# Notebook: a three-residue-deep look at a helical minibinder interface

The target was a MATH domain-containing protein from Brassicaceae; the sequence used may be only one domain of it. Every structure and every binding effect described here was computed, not measured.

Target sequence: MKMSRLFKKHPDIAVNFKPKNQLVKTTYMTILLHLIETLKKPPHSISETEVWIAGNELIELTEAGFKLDWLKTKLQKKKTVSDIIELNKKWNSEQV

Starting binder, a minibinder: MSRKEELYEVVEEKVGDDEEEVELYKDAVDILVGDKPEKNIRKALKILKKIKEKDGVSPFVVLKALGVGDEKFYKKIMKKLN

Folding the sequences together gives this model.
Amino acid sequence: MKMSRLFKKHPDIAVNFKPKNQLVKTTYMTILLHLIETLKKPPHSISETEVWIAGNELIELTEAGFKLDWLKTKLQKKKTVSDIIELNKKWNSEQV
Amino acid sequence: MSRKEELYEVVEEKVGDDEEEVELYKDAVDILVGDKPEKNIRKALKILKKIKEKDGVSPFVVLKALGVGDEKFYKKIMKKLN
Repeated sequence: MKMSRLFKKHPDIAVNFKPKNQLVKTTYMTILLHLIETLKKPPHSISETEVWIAGNELIELTEAGFKLDWLKTKLQKKKTVSDIIELNKKWNSEQV
Repeated sequence: MSRKEELYEVVEEKVGDDEEEVELYKDAVDILVGDKPEKNIRKALKILKKIKEKDGVSPFVVLKALGVGDEKFYKKIMKKLN
């Protein structure tokens, strides 16, 4: 996803984001795009480690001033589906 | 050009004119960038804390800025900072 599409969809996403320097600015933008790409993955293709990292990315971006309520919802859905998938795998293997 | 040399140039270009801040990020490159950054875990925690005190930038963001570590190293650092 390109940054221009993201800002068209969420025009106020970064209004409170005030980075200290250009390195910080580009790094946070990279983190944001990475988080969005992680949350696009189908639930079966996203690992528990990826979910944990996405949670930390969301915390960092939120503390930096990004408005990401729509991503918080997506992350919670991915976590819930991942938990259900792992529970079903355990159930199926125990019935053998 | 080595990865450290490339990162020094990025730091000088993008961090700006504060020489103390630039030196902190260059020290972070020296400690964190390499094959086995876990060998310097105490130095890593110290420099990440100094950068947080100077810039208010979290260790997570610094590690991402420098392209440092796999997910396992990242988890280890973040757990020790708590």

## The site

The binder faced two helical stretches of the target, one running from Gln22 to His34 and the other from Thr49 to Glu60, with Lys20 and Asn21 in a loop beside them.

In the starting model, binder helix 1 lay along target Gln22 and Leu23, with Lys14 joined to both by backbone hydrogen bonds. Tyr25 on helix 2 also touched Leu23. Helix 4 supplied the middle of the interface: Phe60 met target Ile31, Glu57 and Glu60, Val61 met Thr27 and Tyr28, Lys64 met Ile31, and Ala65 sat against Leu23 and Thr27. Helix 5 covered the second stretch, with Glu71 near Thr49 and Ile53, and Tyr74 and Lys75 at Trp52.

## Helix 1 and helix 5

Round 1 tested Lys14Ser on helix 1 with Tyr74Val on helix 5. Predicted affinity increased relative to the reference, and both edits were carried forward. Ser14 still touched target Gln22 and Leu23 and kept the backbone hydrogen bond to Gln22, though not the one to Leu23. Tyr74 had rested on Trp52; Val74 met Ile53 instead. A compact nonpolar side chain probably suited that isoleucine, but the two edits were not separated.

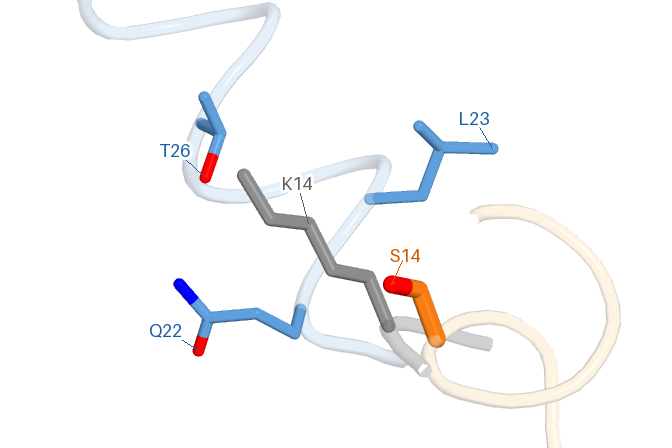
Lys14Ser beside target Gln22, Leu23 and Thr26, with the old side chain in gray, the new one in orange and the target's residues in blue. Only one of the repeated predictions is pictured each time, with dashes for its possible hydrogen bonds; the description keeps to bonds found in a majority of the models.

## Helix 4 and its neighbors

Round 2 paired Val61Asn on helix 4 with Glu71Lys on helix 5. Relative to the reference, the pair weakened the predicted association with the target, and the reference stayed. Val61 had touched target Thr27, Tyr28 and Glu60. Asn61 formed hydrogen bonds to Tyr28 and Glu60 but left Thr27, while Lys71 lost Glu71's contact with Ile53. The binder also shifted on the target. Swapping a nonpolar side chain for a polar one may have cost more than the new hydrogen bonds returned.

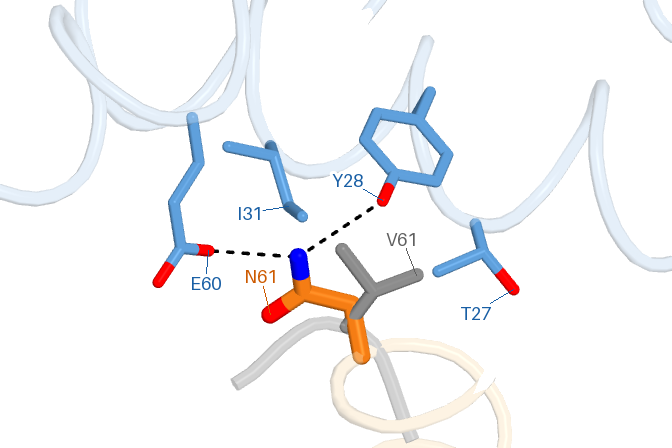
Val61Asn beside target Thr27, Tyr28, Ile31 and Glu60.

Round 3 combined Tyr25Met on helix 2 with Ala65Leu on helix 4. Were the binder to take on both, the predicted result would be a large loss of binding, so neither was kept. Met25 no longer held the contact with target Leu23 that Tyr25 had made. Leu65 touched the same residues as Ala65, Leu23 and Thr27, yet Ser14 lost its backbone hydrogen bond to Gln22. The added bulk at position 65 may have disturbed a close fit, though the loss of Tyr25 could equally be to blame.

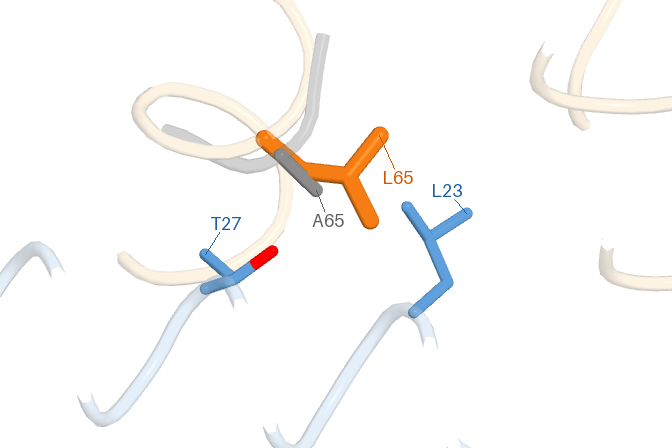
Ala65Leu beside target Leu23 and Thr27.

Round 4 joined Lys64Ile on helix 4 to Val74Ala on helix 5. The pair was predicted to weaken binding to the target, and the reference held. Ile64 kept Lys64's contact with target Ile31 and added Thr27. Ala74, however, lost Val74's contact with Ile53, and Phe60 came away from both Ile31 and Ile53. Alanine was probably too small to fill the space at position 74.

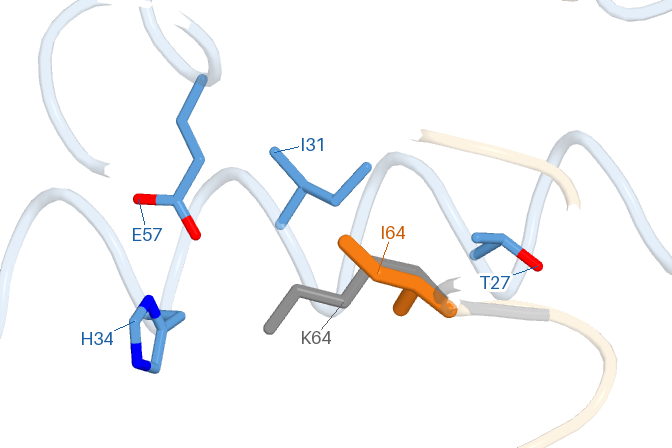
Lys64Ile beside target Thr27, Ile31, His34 and Glu57.

Round 5 brought together Ala65Lys on helix 4 and Glu71Ile on helix 5. Scoring of the pair placed it far below the reference in predicted binding, and both were dropped. Lys65 kept target Thr27 but lost Leu23. Ile71 gained Thr49 and Trp52 while holding Ile53, so its own contacts grew. The binder shifted, and Ser14 again lost its hydrogen bond to Gln22. A long, charged side chain was likely a poor neighbor for Leu23.

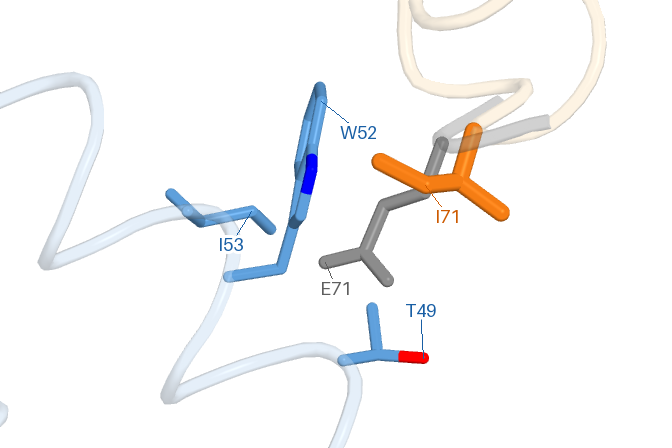
Glu71Ile beside target Thr49, Trp52 and Ile53, with the old binder laid onto the new pose.

## The loop and the acidic edge

Round 6 tried Ser58Asp, in the loop before helix 4, with Lys64Glu on helix 4. Predicted binding was sharply down versus the reference, which stayed in place. Ser58 had a hydrogen bond to target Glu60, and Lys64 touched Ile31. The model did not settle on a reliable placement for the new side chains, so contacts cannot explain the drop. Repulsion between Asp58 and Glu60, both normally negative, is one plausible cause.

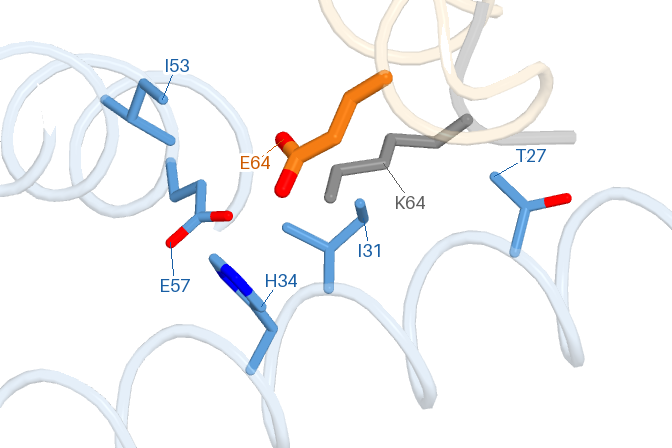
Lys64Glu beside target Thr27, Ile31, His34, Ile53 and Glu57.

Round 7 put Val61Thr on helix 4 together with Glu71Arg on helix 5. Predicted affinity decreased greatly relative to the reference, and neither edit was adopted. Thr61 kept target Thr27 and Tyr28 and exchanged Glu60 for Ile31. Arg71 kept Ile53 and added Thr49. The backbone hydrogen bond from binder Asp55 to Lys20 disappeared. Threonine's greater polarity may have mattered, but these modest changes do not account for so large a drop.

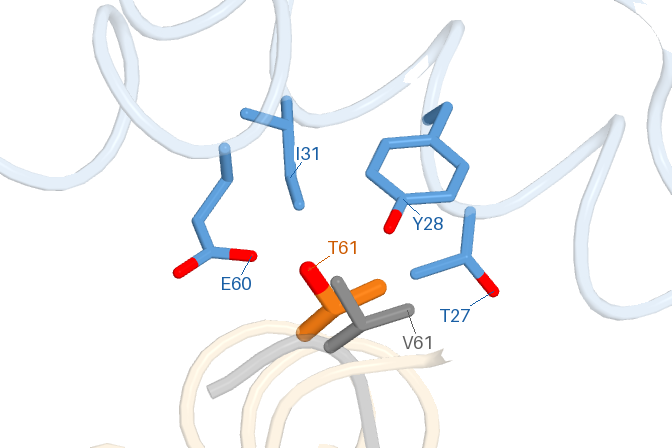
Val61Thr beside target Thr27, Tyr28, Ile31 and Glu60.

Round 8 exchanged two more side chains, Phe60Leu on helix 4 and Glu71Thr on helix 5. Relative to the reference, they weakened the predicted association, and the reference was unchanged. Phe60 had reached target Ile31, Ile53, Asn56, Glu57 and Glu60; Leu60 kept the last three but neither isoleucine. Thr71 still touched Ile53. Loss of the aromatic ring is the likelier cause.

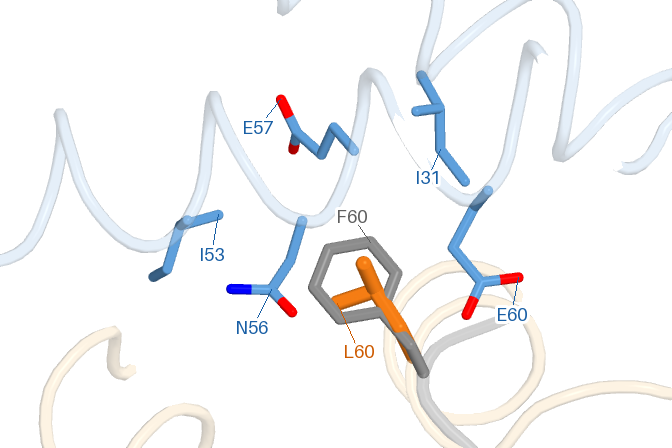
Phe60Leu beside target Ile31, Ile53, Asn56, Glu57 and Glu60.

## Helix 2, helix 4 and the tryptophan

Round 9 tested Tyr25Ala on helix 2 with Lys75Asp on helix 5. Were the binder to carry both, the expected result would be a large loss of binding, and the reference remained. Tyr25 had covered target Leu23, and Lys75 had lain against Trp52. Neither new side chain was placed reliably, so the contacts leave the result unexplained. Alanine does offer Leu23 much less surface than tyrosine.

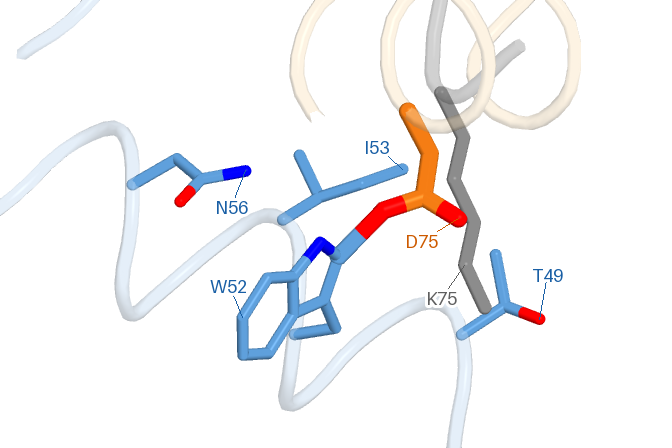
Lys75Asp beside target Thr49, Trp52, Ile53 and Asn56.

Round 10 changed neighboring helix 4 residues, Lys64Leu and Ala65Pro. The pair was predicted to weaken binding severely, and it was set aside. In the reference, Lys64 touched target Ile31, and Ala65 touched Leu23 and Thr27. The new side chains had no dependable placement to compare. Proline tends to disrupt a helix, which may be reason enough.

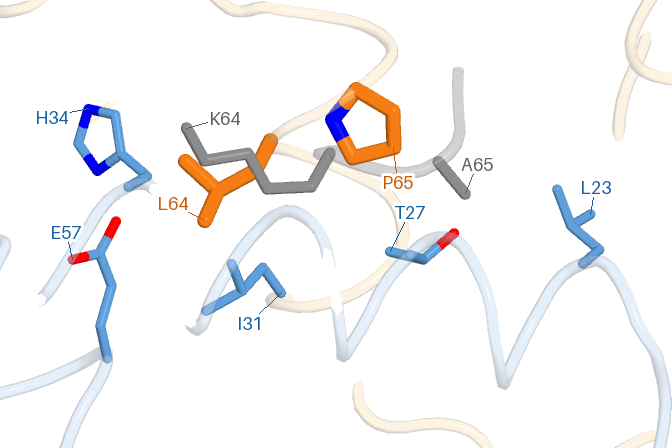
Lys64Leu and Ala65Pro beside target Leu23, Thr27, Ile31, His34 and Glu57.

## Helix 1 revisited

Round 11 set Ser14Gly on helix 1 beside Glu71Arg on helix 5. Scoring placed the pair about level with the reference in predicted binding, so the reference was retained. Gly14 gave up Ser14's side-chain contacts but had backbone hydrogen bonds to both target Gln22 and Leu23. Arg71 touched Thr49 as well as Ile53. Position 14 seemed to work largely through its backbone, which glycine also has.

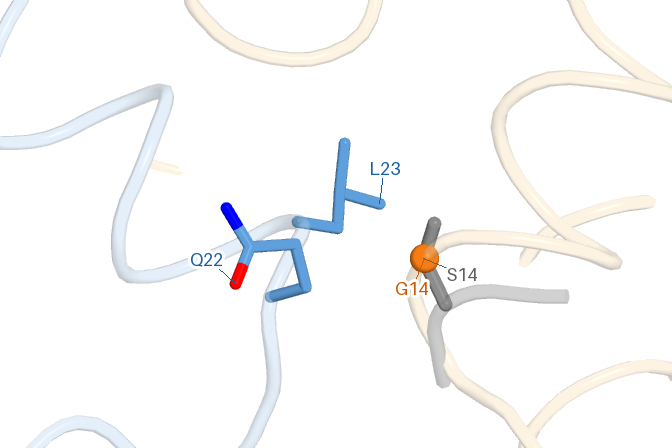
Ser14Gly beside target Gln22 and Leu23.

Round 12 matched Ser14Leu on helix 1 with Phe60Met on helix 4. Predicted binding was far down versus the reference, and both edits were discarded. Leu14 kept its contacts with target Gln22 and Leu23 and had backbone hydrogen bonds to both. Met60 still met Asn56, Glu57 and Glu60 but lost Ile31 and Ile53. The missing aromatic ring again looked the more likely fault.

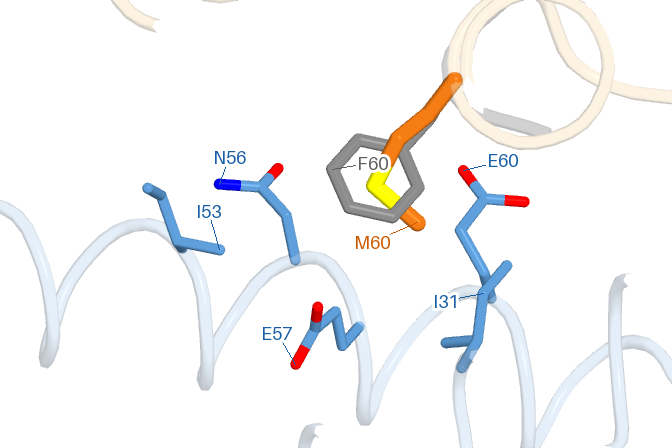
Phe60Met beside target Ile31, Ile53, Asn56, Glu57 and Glu60.

Round 13 paired Ser14Asn with Phe60Gln at the same two positions. Predicted affinity decreased greatly relative to the reference, which was kept. Asn14 stayed against target Gln22 and Leu23, but its backbone hydrogen bond went to Leu23 rather than Gln22. Gln60, like Met60, lost both isoleucines. A polar side chain was probably a weak substitute for phenylalanine there.

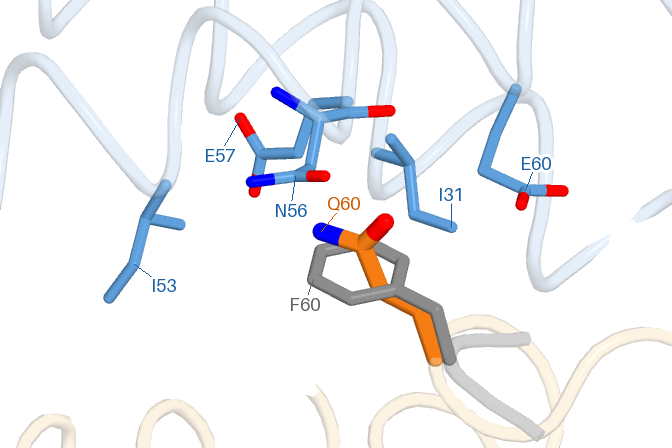
Phe60Gln beside target Ile31, Ile53, Asn56, Glu57 and Glu60.

Round 14 returned to Ser14Leu, now with Lys72Glu on helix 5. Relative to the reference, the pair left the predicted association about the same, and it was not carried forward. Leu14 made the same contacts as in round 12. Lys72 had no steady contact, whereas Glu72 touched target Thr49 and formed a hydrogen bond to it. Since Leu14 was tolerated here, Met60 became the stronger suspect for the earlier loss.

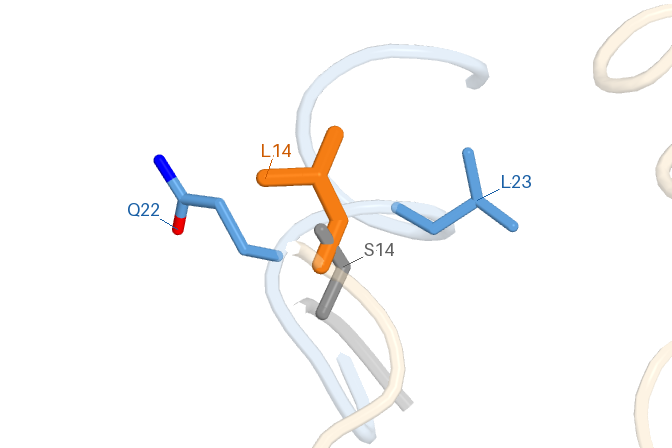
Ser14Leu beside target Gln22 and Leu23.

## The center of helix 4 and the end of helix 5

Round 15 combined Lys64Tyr on helix 4 with Glu71Lys on helix 5. Were the binder to take on both, the predicted result would be an improvement in binding, and both entered the reference. Lys64 had touched only target Ile31. Tyr64 met Thr27, Ile31 and Glu57, with hydrogen bonds to His34 and Glu57. Lys71 exchanged Ile53 for Thr49. Tyrosine, both aromatic and able to hydrogen bond, plausibly suited this mixed patch, though Lys71 may have contributed.

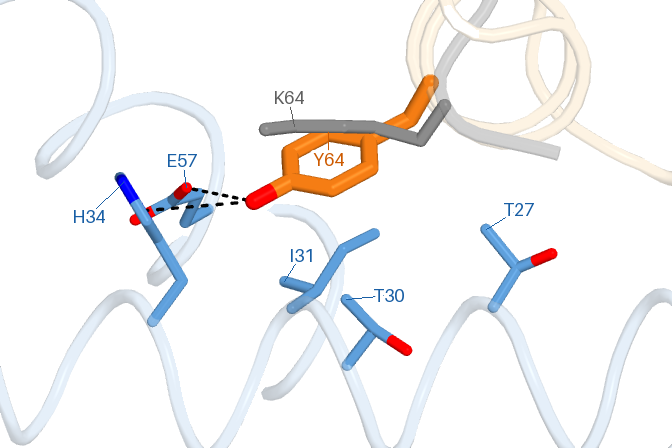
Lys64Tyr beside target Thr27, Thr30, Ile31, His34 and Glu57.

Round 16 tried Lys75Thr and Met78Ile, both on helix 5. The pair was predicted to weaken binding greatly, and the reference stood. Lys75 and Met78 had both rested on target Trp52. Thr75 still did, but Ile78 made only marginal contact with Asn56. Val74 also left Trp52, and Tyr64 left Glu57. Isoleucine, shorter than methionine, may not have reached the tryptophan.

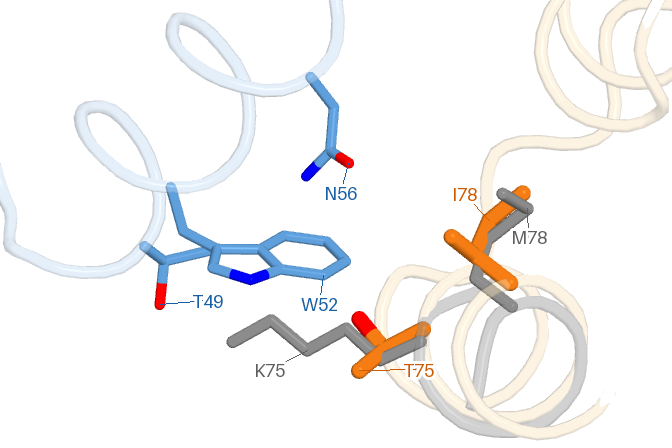
Lys75Thr and Met78Ile beside target Thr49, Trp52 and Asn56.

## The design that remained

The best design overall was the reference from round 15, carrying Lys14Ser, Tyr74Val, Lys64Tyr and Glu71Lys. Its predicted binding was far better than the starting design's.

Final binder sequence: MSRKEELYEVVEESVGDDEEEVELYKDAVDILVGDKPEKNIRKALKILKKIKEKDGVSPFVVLYALGVGDKKFVKKIMKKLN

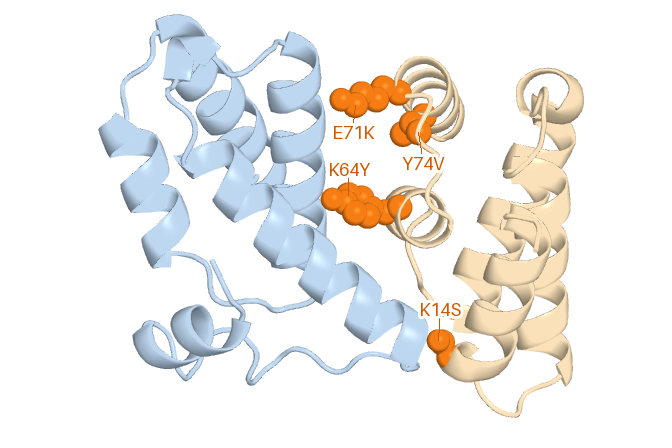
The whole final complex, with the target in pale blue, the binder in pale orange and the side chains that differ from the start as orange spheres.

## What this target wants from a binder

The predictions favor a helix 4 that is aromatic and nonpolar where it crosses the target. Phe60 is best kept: leucine, methionine and glutamine all came with losses. Val61 also looks worth keeping, since asparagine and threonine both accompanied weaker predicted binding. At position 64, tyrosine is favored, reaching Ile31, His34 and Glu57. Ala65 should stay small, as leucine, lysine and proline each appeared in much weaker pairs.

Around that center, Tyr25 is the favored cover for target Leu23. Position 14 needs its backbone hydrogen bonding more than any particular side chain: serine, glycine and leucine all appeared in pairs that held up. On helix 5, valine at 74 is favored over alanine, and Lys75 and Met78 are best left against Trp52. Position 71 is more forgiving, with lysine and arginine both acceptable in some pairs.

The things to avoid are added negative charge near target Glu57 and Glu60, proline within helix 4, and small or polar replacements for its nonpolar contacts. Most of these lessons come from paired edits, so the share owed to each residue remains uncertain.